Interviewer: This site sets a mixed chemical problem. A loop shows leucine and tyrosine right beside an acidic glutamate, and the neighbouring helices offer glutamine, histidine, threonine and tryptophan. One binder surface has to satisfy grease, charge and hydrogen bonds together. The target is an RNase H family protein from Solanum, and the binder is a nanobody.
Target sequence: MEVMKNFTESQDKRIGSSIEKMGDRDRSDVRGQVYSILESPVFELYTTEQRIKAAMILCKDDKKMELFLRMGEHDRQTMMWMAVHDKL
Starting binder sequence: EVQLVESGGGLVQTGDSLRLSCAASGSGVFRNIAAWFRQAPGKQRELVARVDGSGRKDYADFAKVRFTISRDTAKQTVYLQMSSLRPEDTAVYYCAVLYNSQSYWGQGTQVTVSS
How does the starting binder meet that surface?

Designer: Numbering first: it runs straight along each chain, not by an antibody scheme. In the starting model, the binder's Ile33 and Ala96 pack on target Leu45, Leu98 on target Tyr46, and Arg45 forms a salt bridge with target Glu44. CDR3 residues Ser101, Gln102 and Ser103 face the helices. The structures are modelled, and any change in binding I describe is likewise a prediction, not a measurement.

Interviewer: Trial 1 is Arg50Val. Real talk, is that bad news for binding?

Designer: Arg50 sits in CDR2 and packs against target Thr47. Yes, bad news: predicted binding suffers badly, and the template stays as it is. The model finds no dependable placement for Val50, so there are no new contacts to read. My inference is that valine is too short and lacks the positive charge.

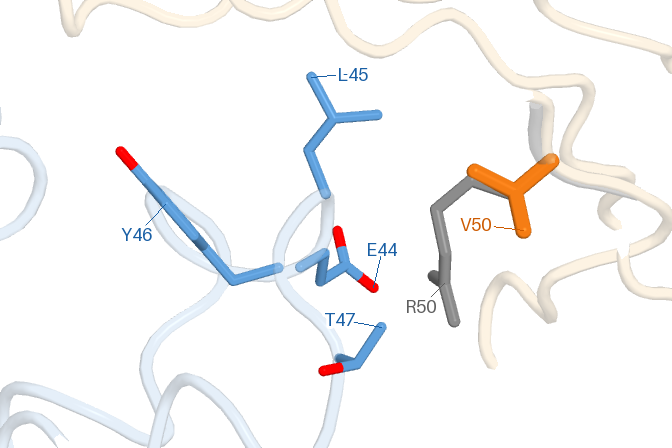
Arg50Val laid onto the earlier design's pose, with the old side chain gray, the new one orange, and target Glu44, Leu45, Tyr46 and Thr47 blue. The close-ups each come from a single predicted structure, whose polar contacts are dashed; the discussion ignores those that don't recur across predictions.

Interviewer: Trial 2 joins two CDR3 edits, Ser101Tyr/Ser103Trp. Which way does binding move?

Designer: Ser101 packs on target Trp81. Ser103 hydrogen-bonds through its side chain to the backbone of target Val42, and through both side chain and backbone to target Gln77. Downward, and steeply, in the prediction; the template is unchanged. No trustworthy pose emerges. Two bulky aromatics probably crowd a space that suits small serines, though the pair can't be separated.

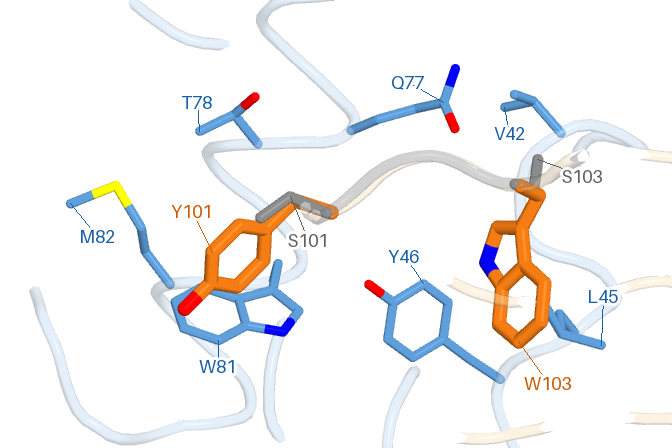
Ser101Tyr/Ser103Trp laid onto the earlier design's pose, near target Val42, Leu45, Tyr46, Gln77, Thr78, Trp81 and Met82.

Interviewer: Trial 3 returns to CDR2 with Arg50Glu. Is it true that this leaves binding unaffected?

Designer: The template still has Arg50 against target Thr47. No, binding drops, by a large predicted margin, and the edit is not kept. Again the model can't settle on a pose. Glutamate reverses the charge, a likely handicap in a neighbourhood that includes target Glu44.

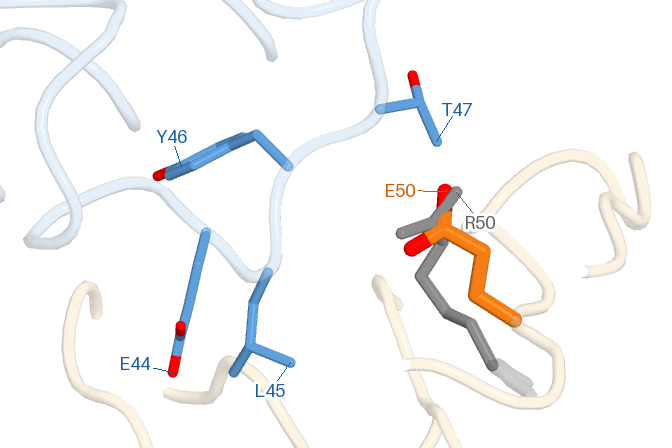
Arg50Glu beside target Glu44, Leu45, Tyr46 and Thr47.

Interviewer: Trial 4 is Asn32Asp, in CDR1. Verdict?

Designer: Asn32 has no steady contact with the target. Beneficial, by prediction, so Asp32 joins the template. The new side chain only grazes target Trp81 and His85, which is too little to explain the gain with confidence. A negative charge near a histidine may help.

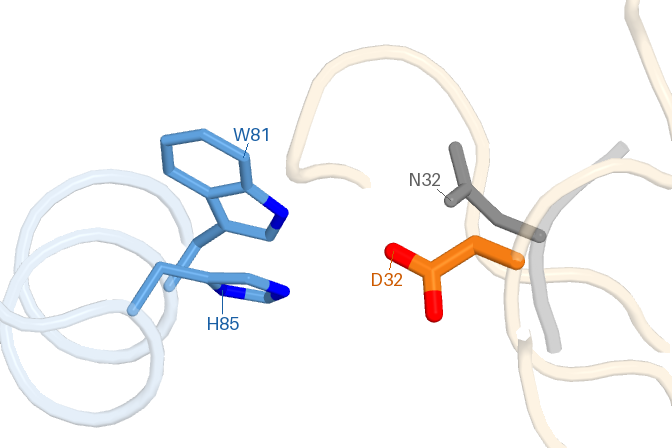
Asn32Asp beside target Trp81 and His85.

Interviewer: Trial 5 changes two CDR2 residues, Asp52Glu/Gly55Asp. Does the binder now bind any differently from the template?

Designer: Neither Asp52 nor Gly55 steadily touches the target. Yes, more strongly, the model predicts, and both edits enter the template. Glu52 now brushes target Thr47 and Gln50, while Asp55 still makes no steady contact. Nearby, Arg50 gains a hydrogen bond to the backbone of target Tyr46. Glutamate's extra length may matter, but no trial separates the two edits.

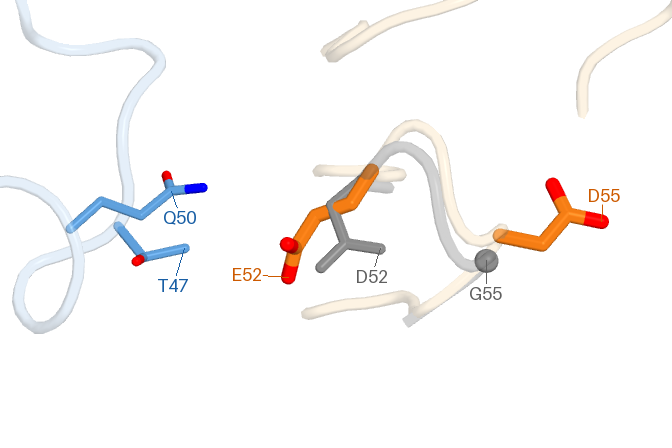
Asp52Glu/Gly55Asp beside target Thr47 and Gln50.

Interviewer: Trial 6 is Ser101Thr/Gln102Thr. Good news or bad?

Designer: Ser101 packs on target Trp81. Gln102 is busier: it packs on target His74 and Gln77, and hydrogen-bonds to Gln77, Thr78 and the backbone of His74. Bad news: predicted binding weakens, and the template stands. Thr101 does hydrogen-bond to target Thr78 and keeps Trp81, but Thr102 only skims His74 and Gln77. Arg50 loses its bond to the Tyr46 backbone, and Ser103 its side-chain bond to Gln77. Threonine is probably too short to replace glutamine, though the edits came together.

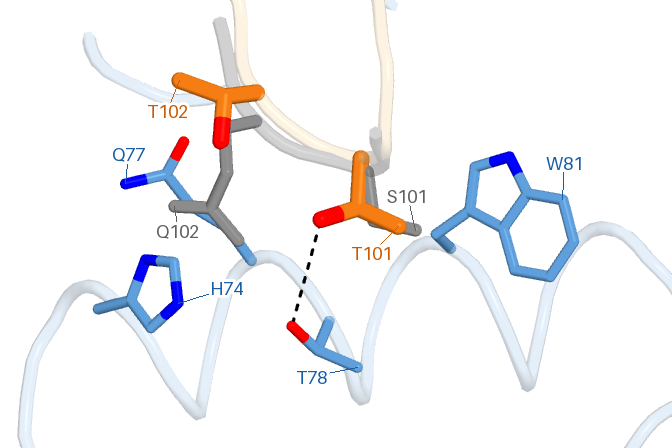
Ser101Thr/Gln102Thr beside target His74, Gln77, Thr78 and Trp81.

Interviewer: Trial 7 tries Arg50His. Indicate the direction of any change.

Designer: In the current template, Arg50 packs on target Thr47 and hydrogen-bonds to the backbone of Glu44, Leu45 and Tyr46. Downward, and far, according to the prediction; Arg50 stays. The complex has no reliable modelled pose. Histidine is shorter and less firmly charged, so it likely can't do arginine's job.

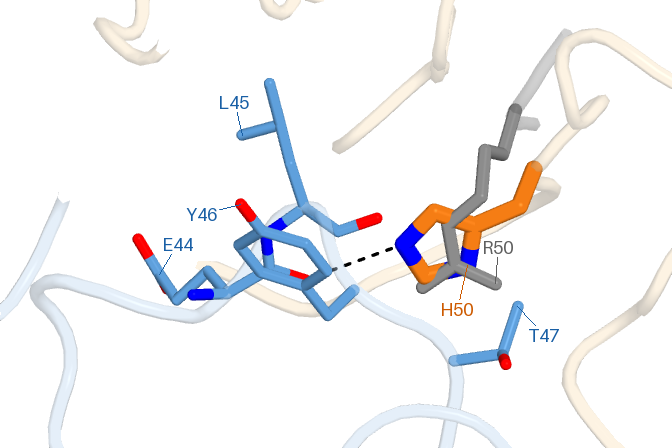
Arg50His beside target Glu44, Leu45, Tyr46 and Thr47.

Interviewer: Trial 8 is Leu98Tyr, in CDR3. Would that leave binding unaffected?

Designer: Leu98 packs on target Tyr46. No, it is expected to fall sharply, so the template keeps leucine. The model offers no pose it can stand behind. Tyrosine's larger, more polar ring is the probable trouble.

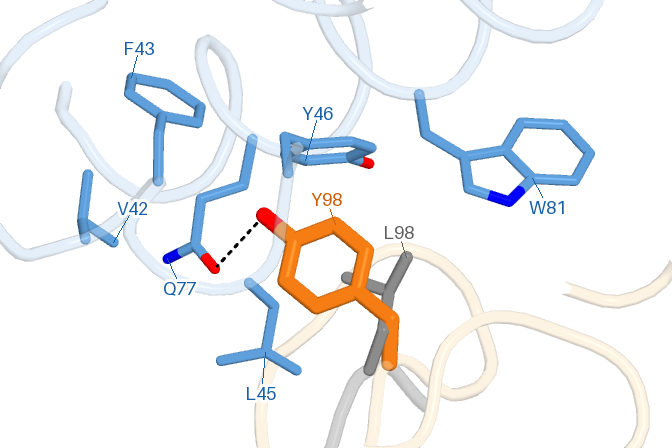
Leu98Tyr beside target Val42, Phe43, Leu45, Tyr46, Gln77 and Trp81.

Interviewer: Trial 9 stays there with Leu98Ile. Verdict?

Designer: The starting point is the same, leucine against target Tyr46. Beneficial, in the prediction, and Ile98 goes into the template. It packs on both Leu45 and Tyr46 of the target, and the binder's Glu52 now packs on target Thr47. Isoleucine is as greasy as leucine and the same size, so its different shape may simply fit better.

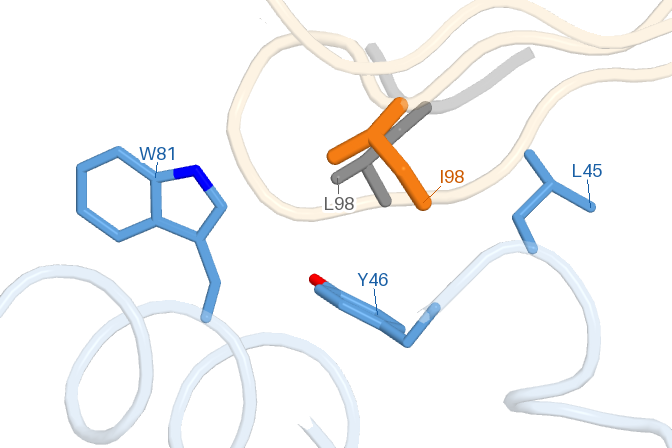
Leu98Ile beside target Leu45, Tyr46 and Trp81.

Interviewer: Trial 10 is Ser101Ile. Does the binder bind differently from the template?

Designer: Ser101 now hydrogen-bonds to target Thr78 and packs on Thr78 and Trp81. Yes, much more weakly, by prediction, and serine stays. Ile101 keeps the packing but loses the hydrogen bond, as a purely greasy side chain must. Gln102 also loses its hold on target His74 and its hydrogen bond to Gln77. The added bulk may be disturbing that neighbour.

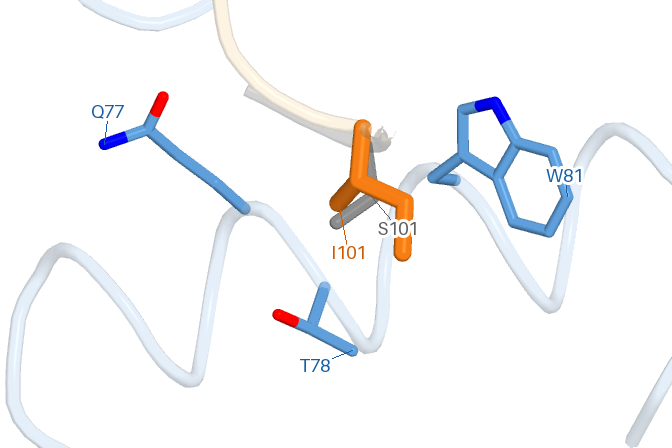
Ser101Ile beside target Gln77, Thr78 and Trp81.

Interviewer: Trial 11 pairs Asp32Ser with Ser103Ala. Good news for binding?

Designer: Asp32 hydrogen-bonds to target Trp81 in this template, and Ser103 bonds to target Gln77 through both backbone and side chain. No, predicted binding declines, and neither edit is kept. Ser32 packs on Trp81 without the hydrogen bond, and Ala103 retains only the backbone bond. Lost polar contacts plausibly explain the drop, but not which edit costs more.

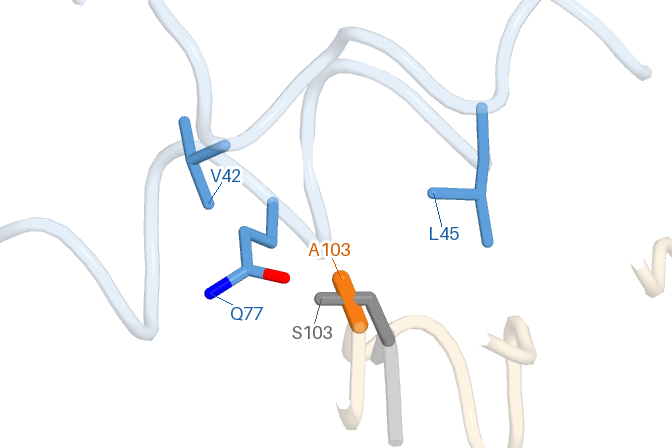
Ser103Ala, one of this trial's two edits, beside target Val42, Leu45 and Gln77.

Interviewer: Trial 12 is Ala96Pro, in CDR3. Which direction?

Designer: Ala96 packs on target Leu45. Downward, the model predicts, so alanine remains. Pro96 still packs on Leu45, so the contacts don't explain the loss. Proline is bulkier and stiffer than alanine, which may be the reason.

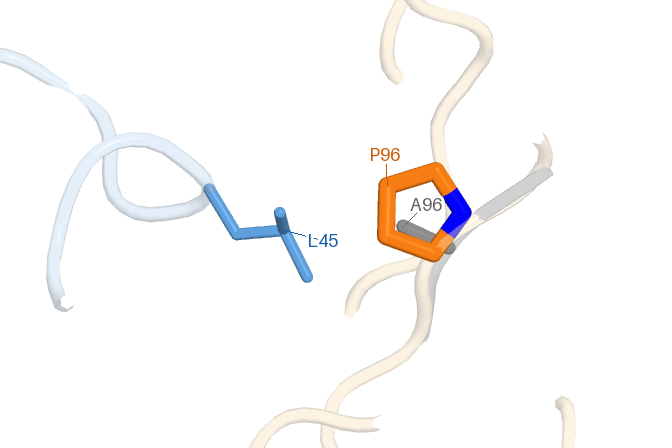
Ala96Pro beside target Leu45.

Interviewer: Trial 13 is Ile98Lys/Ser101Met. Is binding unaffected?

Designer: Ile98 packs on target Leu45 and Tyr46. Ser101 hydrogen-bonds to target Thr78 and packs on it and Trp81. No, a large drop is predicted, and the template holds. Both new side chains keep the packing, but the Thr78 hydrogen bond goes, and so does Glu52's packing on target Thr47. Putting lysine's charge against a greasy patch is a likely cost, though the two edits can't be told apart.

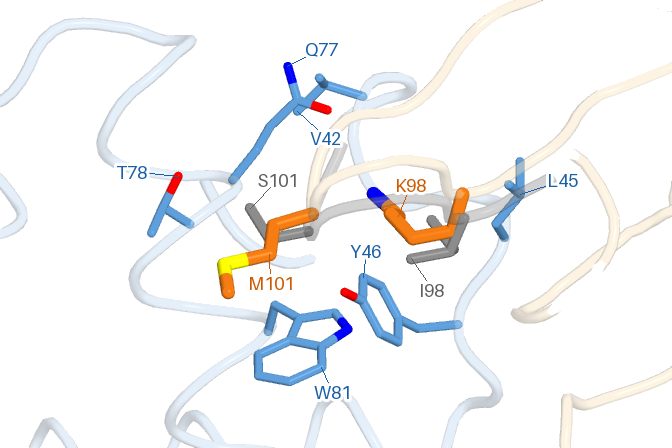
Ile98Lys/Ser101Met beside target Val42, Leu45, Tyr46, Gln77, Thr78 and Trp81.

Interviewer: Trial 14 puts threonine at position 96, Ala96Thr. Verdict?

Designer: Ala96 is still the small residue against target Leu45. Detrimental, by prediction; the edit is dropped. Thr96 keeps that contact, but the binder's Trp105 no longer packs on target Glu44 and Leu45. Threonine's extra size may be pushing the tryptophan off.

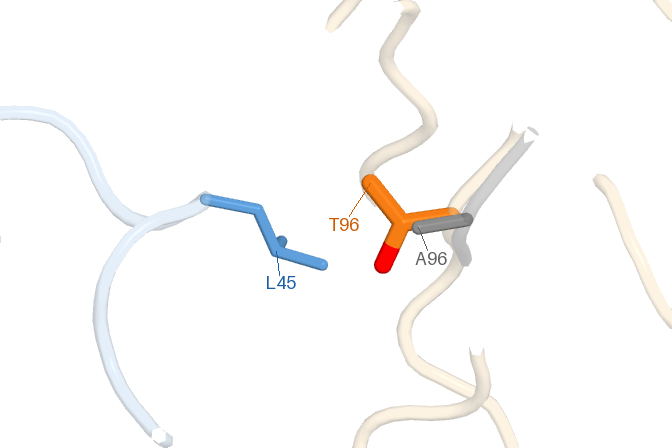
Ala96Thr beside target Leu45.

Interviewer: Trial 15 is Ile98Met. Any different from the template?

Designer: Ile98 covers target Leu45 and Tyr46. Yes, far weaker in the prediction, so isoleucine stays. Met98 actually touches more, adding target Trp81, and Ser103 gains a hydrogen bond to the Val42 backbone. But Glu52 leaves Thr47, Arg56 loses its salt bridge with target Glu49, and Ser101 its bond to Thr78. A longer, floppier side chain may upset its surroundings.

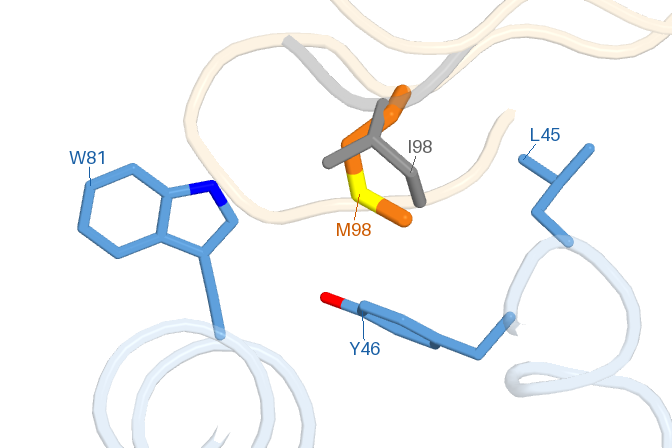
Ile98Met beside target Leu45, Tyr46 and Trp81.

Interviewer: Trial 16 is Val97Trp, also in CDR3. Real talk, bad news?

Designer: Val97 only just reaches target Leu45. Yes, binding is predicted to suffer, and valine stays. Trp97 touches Leu45 no more firmly, while Trp105 loses its packing on target Glu44. So the large ring adds bulk without adding contact.

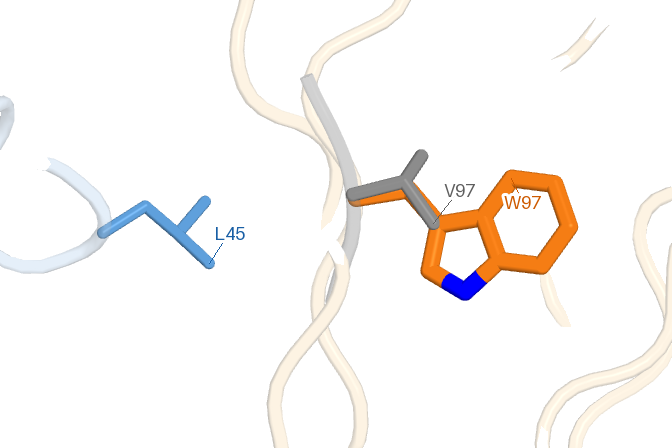
Val97Trp beside target Leu45.

Interviewer: That is the last trial. Which design stands?

Designer: The template from trial 9, carrying Asn32Asp, Asp52Glu/Gly55Asp and Leu98Ile. It is predicted to bind far better than the start.
Final binder sequence: EVQLVESGGGLVQTGDSLRLSCAASGSGVFRDIAAWFRQAPGKQRELVARVEGSDRKDYADFAKVRFTISRDTAKQTVYLQMSSLRPEDTAVYYCAVIYNSQSYWGQGTQVTVSS

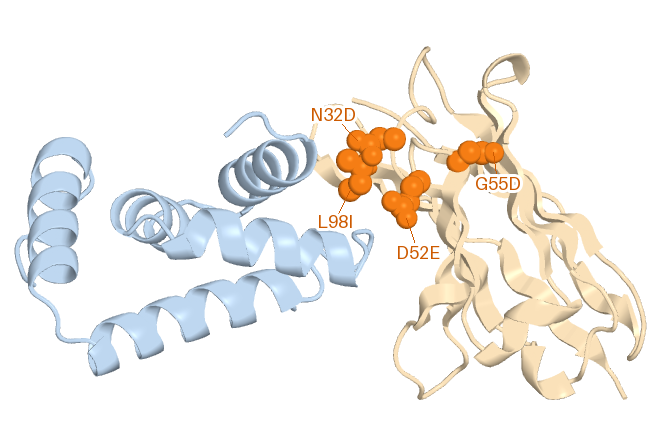
The whole final complex, target pale blue and binder pale orange, with the changed side chains at positions 32, 52, 55 and 98 as orange spheres.

Interviewer: So what does this target want from a binder?

Designer: The predictions favor a long, positively charged arginine at position 50, reaching the backbone of the target's Glu44–Tyr46 loop; valine, glutamate and histidine all fail there. At 98 they favor a compact greasy side chain on Leu45 and Tyr46. Isoleucine beats leucine, while tyrosine and methionine fare far worse, as does lysine in a paired trial. Position 96 wants to stay as small as alanine, and 97 gains nothing from a tryptophan.

Facing the helices, serine at 101 looks best: isoleucine alone is costly, and the other replacements, all tested in pairs, lose too. Gln102 and Ser103 appear to earn their places through hydrogen bonds, though their edits never came alone. Aspartate at 32 helps when it replaces asparagine. Glu52 and Asp55 help as a pair, with their shares unknown.

Arg45 and Arg56, untested here, pair with target Glu44 and Glu49, so keeping them is sensible. Above all, avoid bulk in the tight parts of CDR3, and don't count contacts alone: Met98 touches more of the target and is still predicted to bind far more weakly.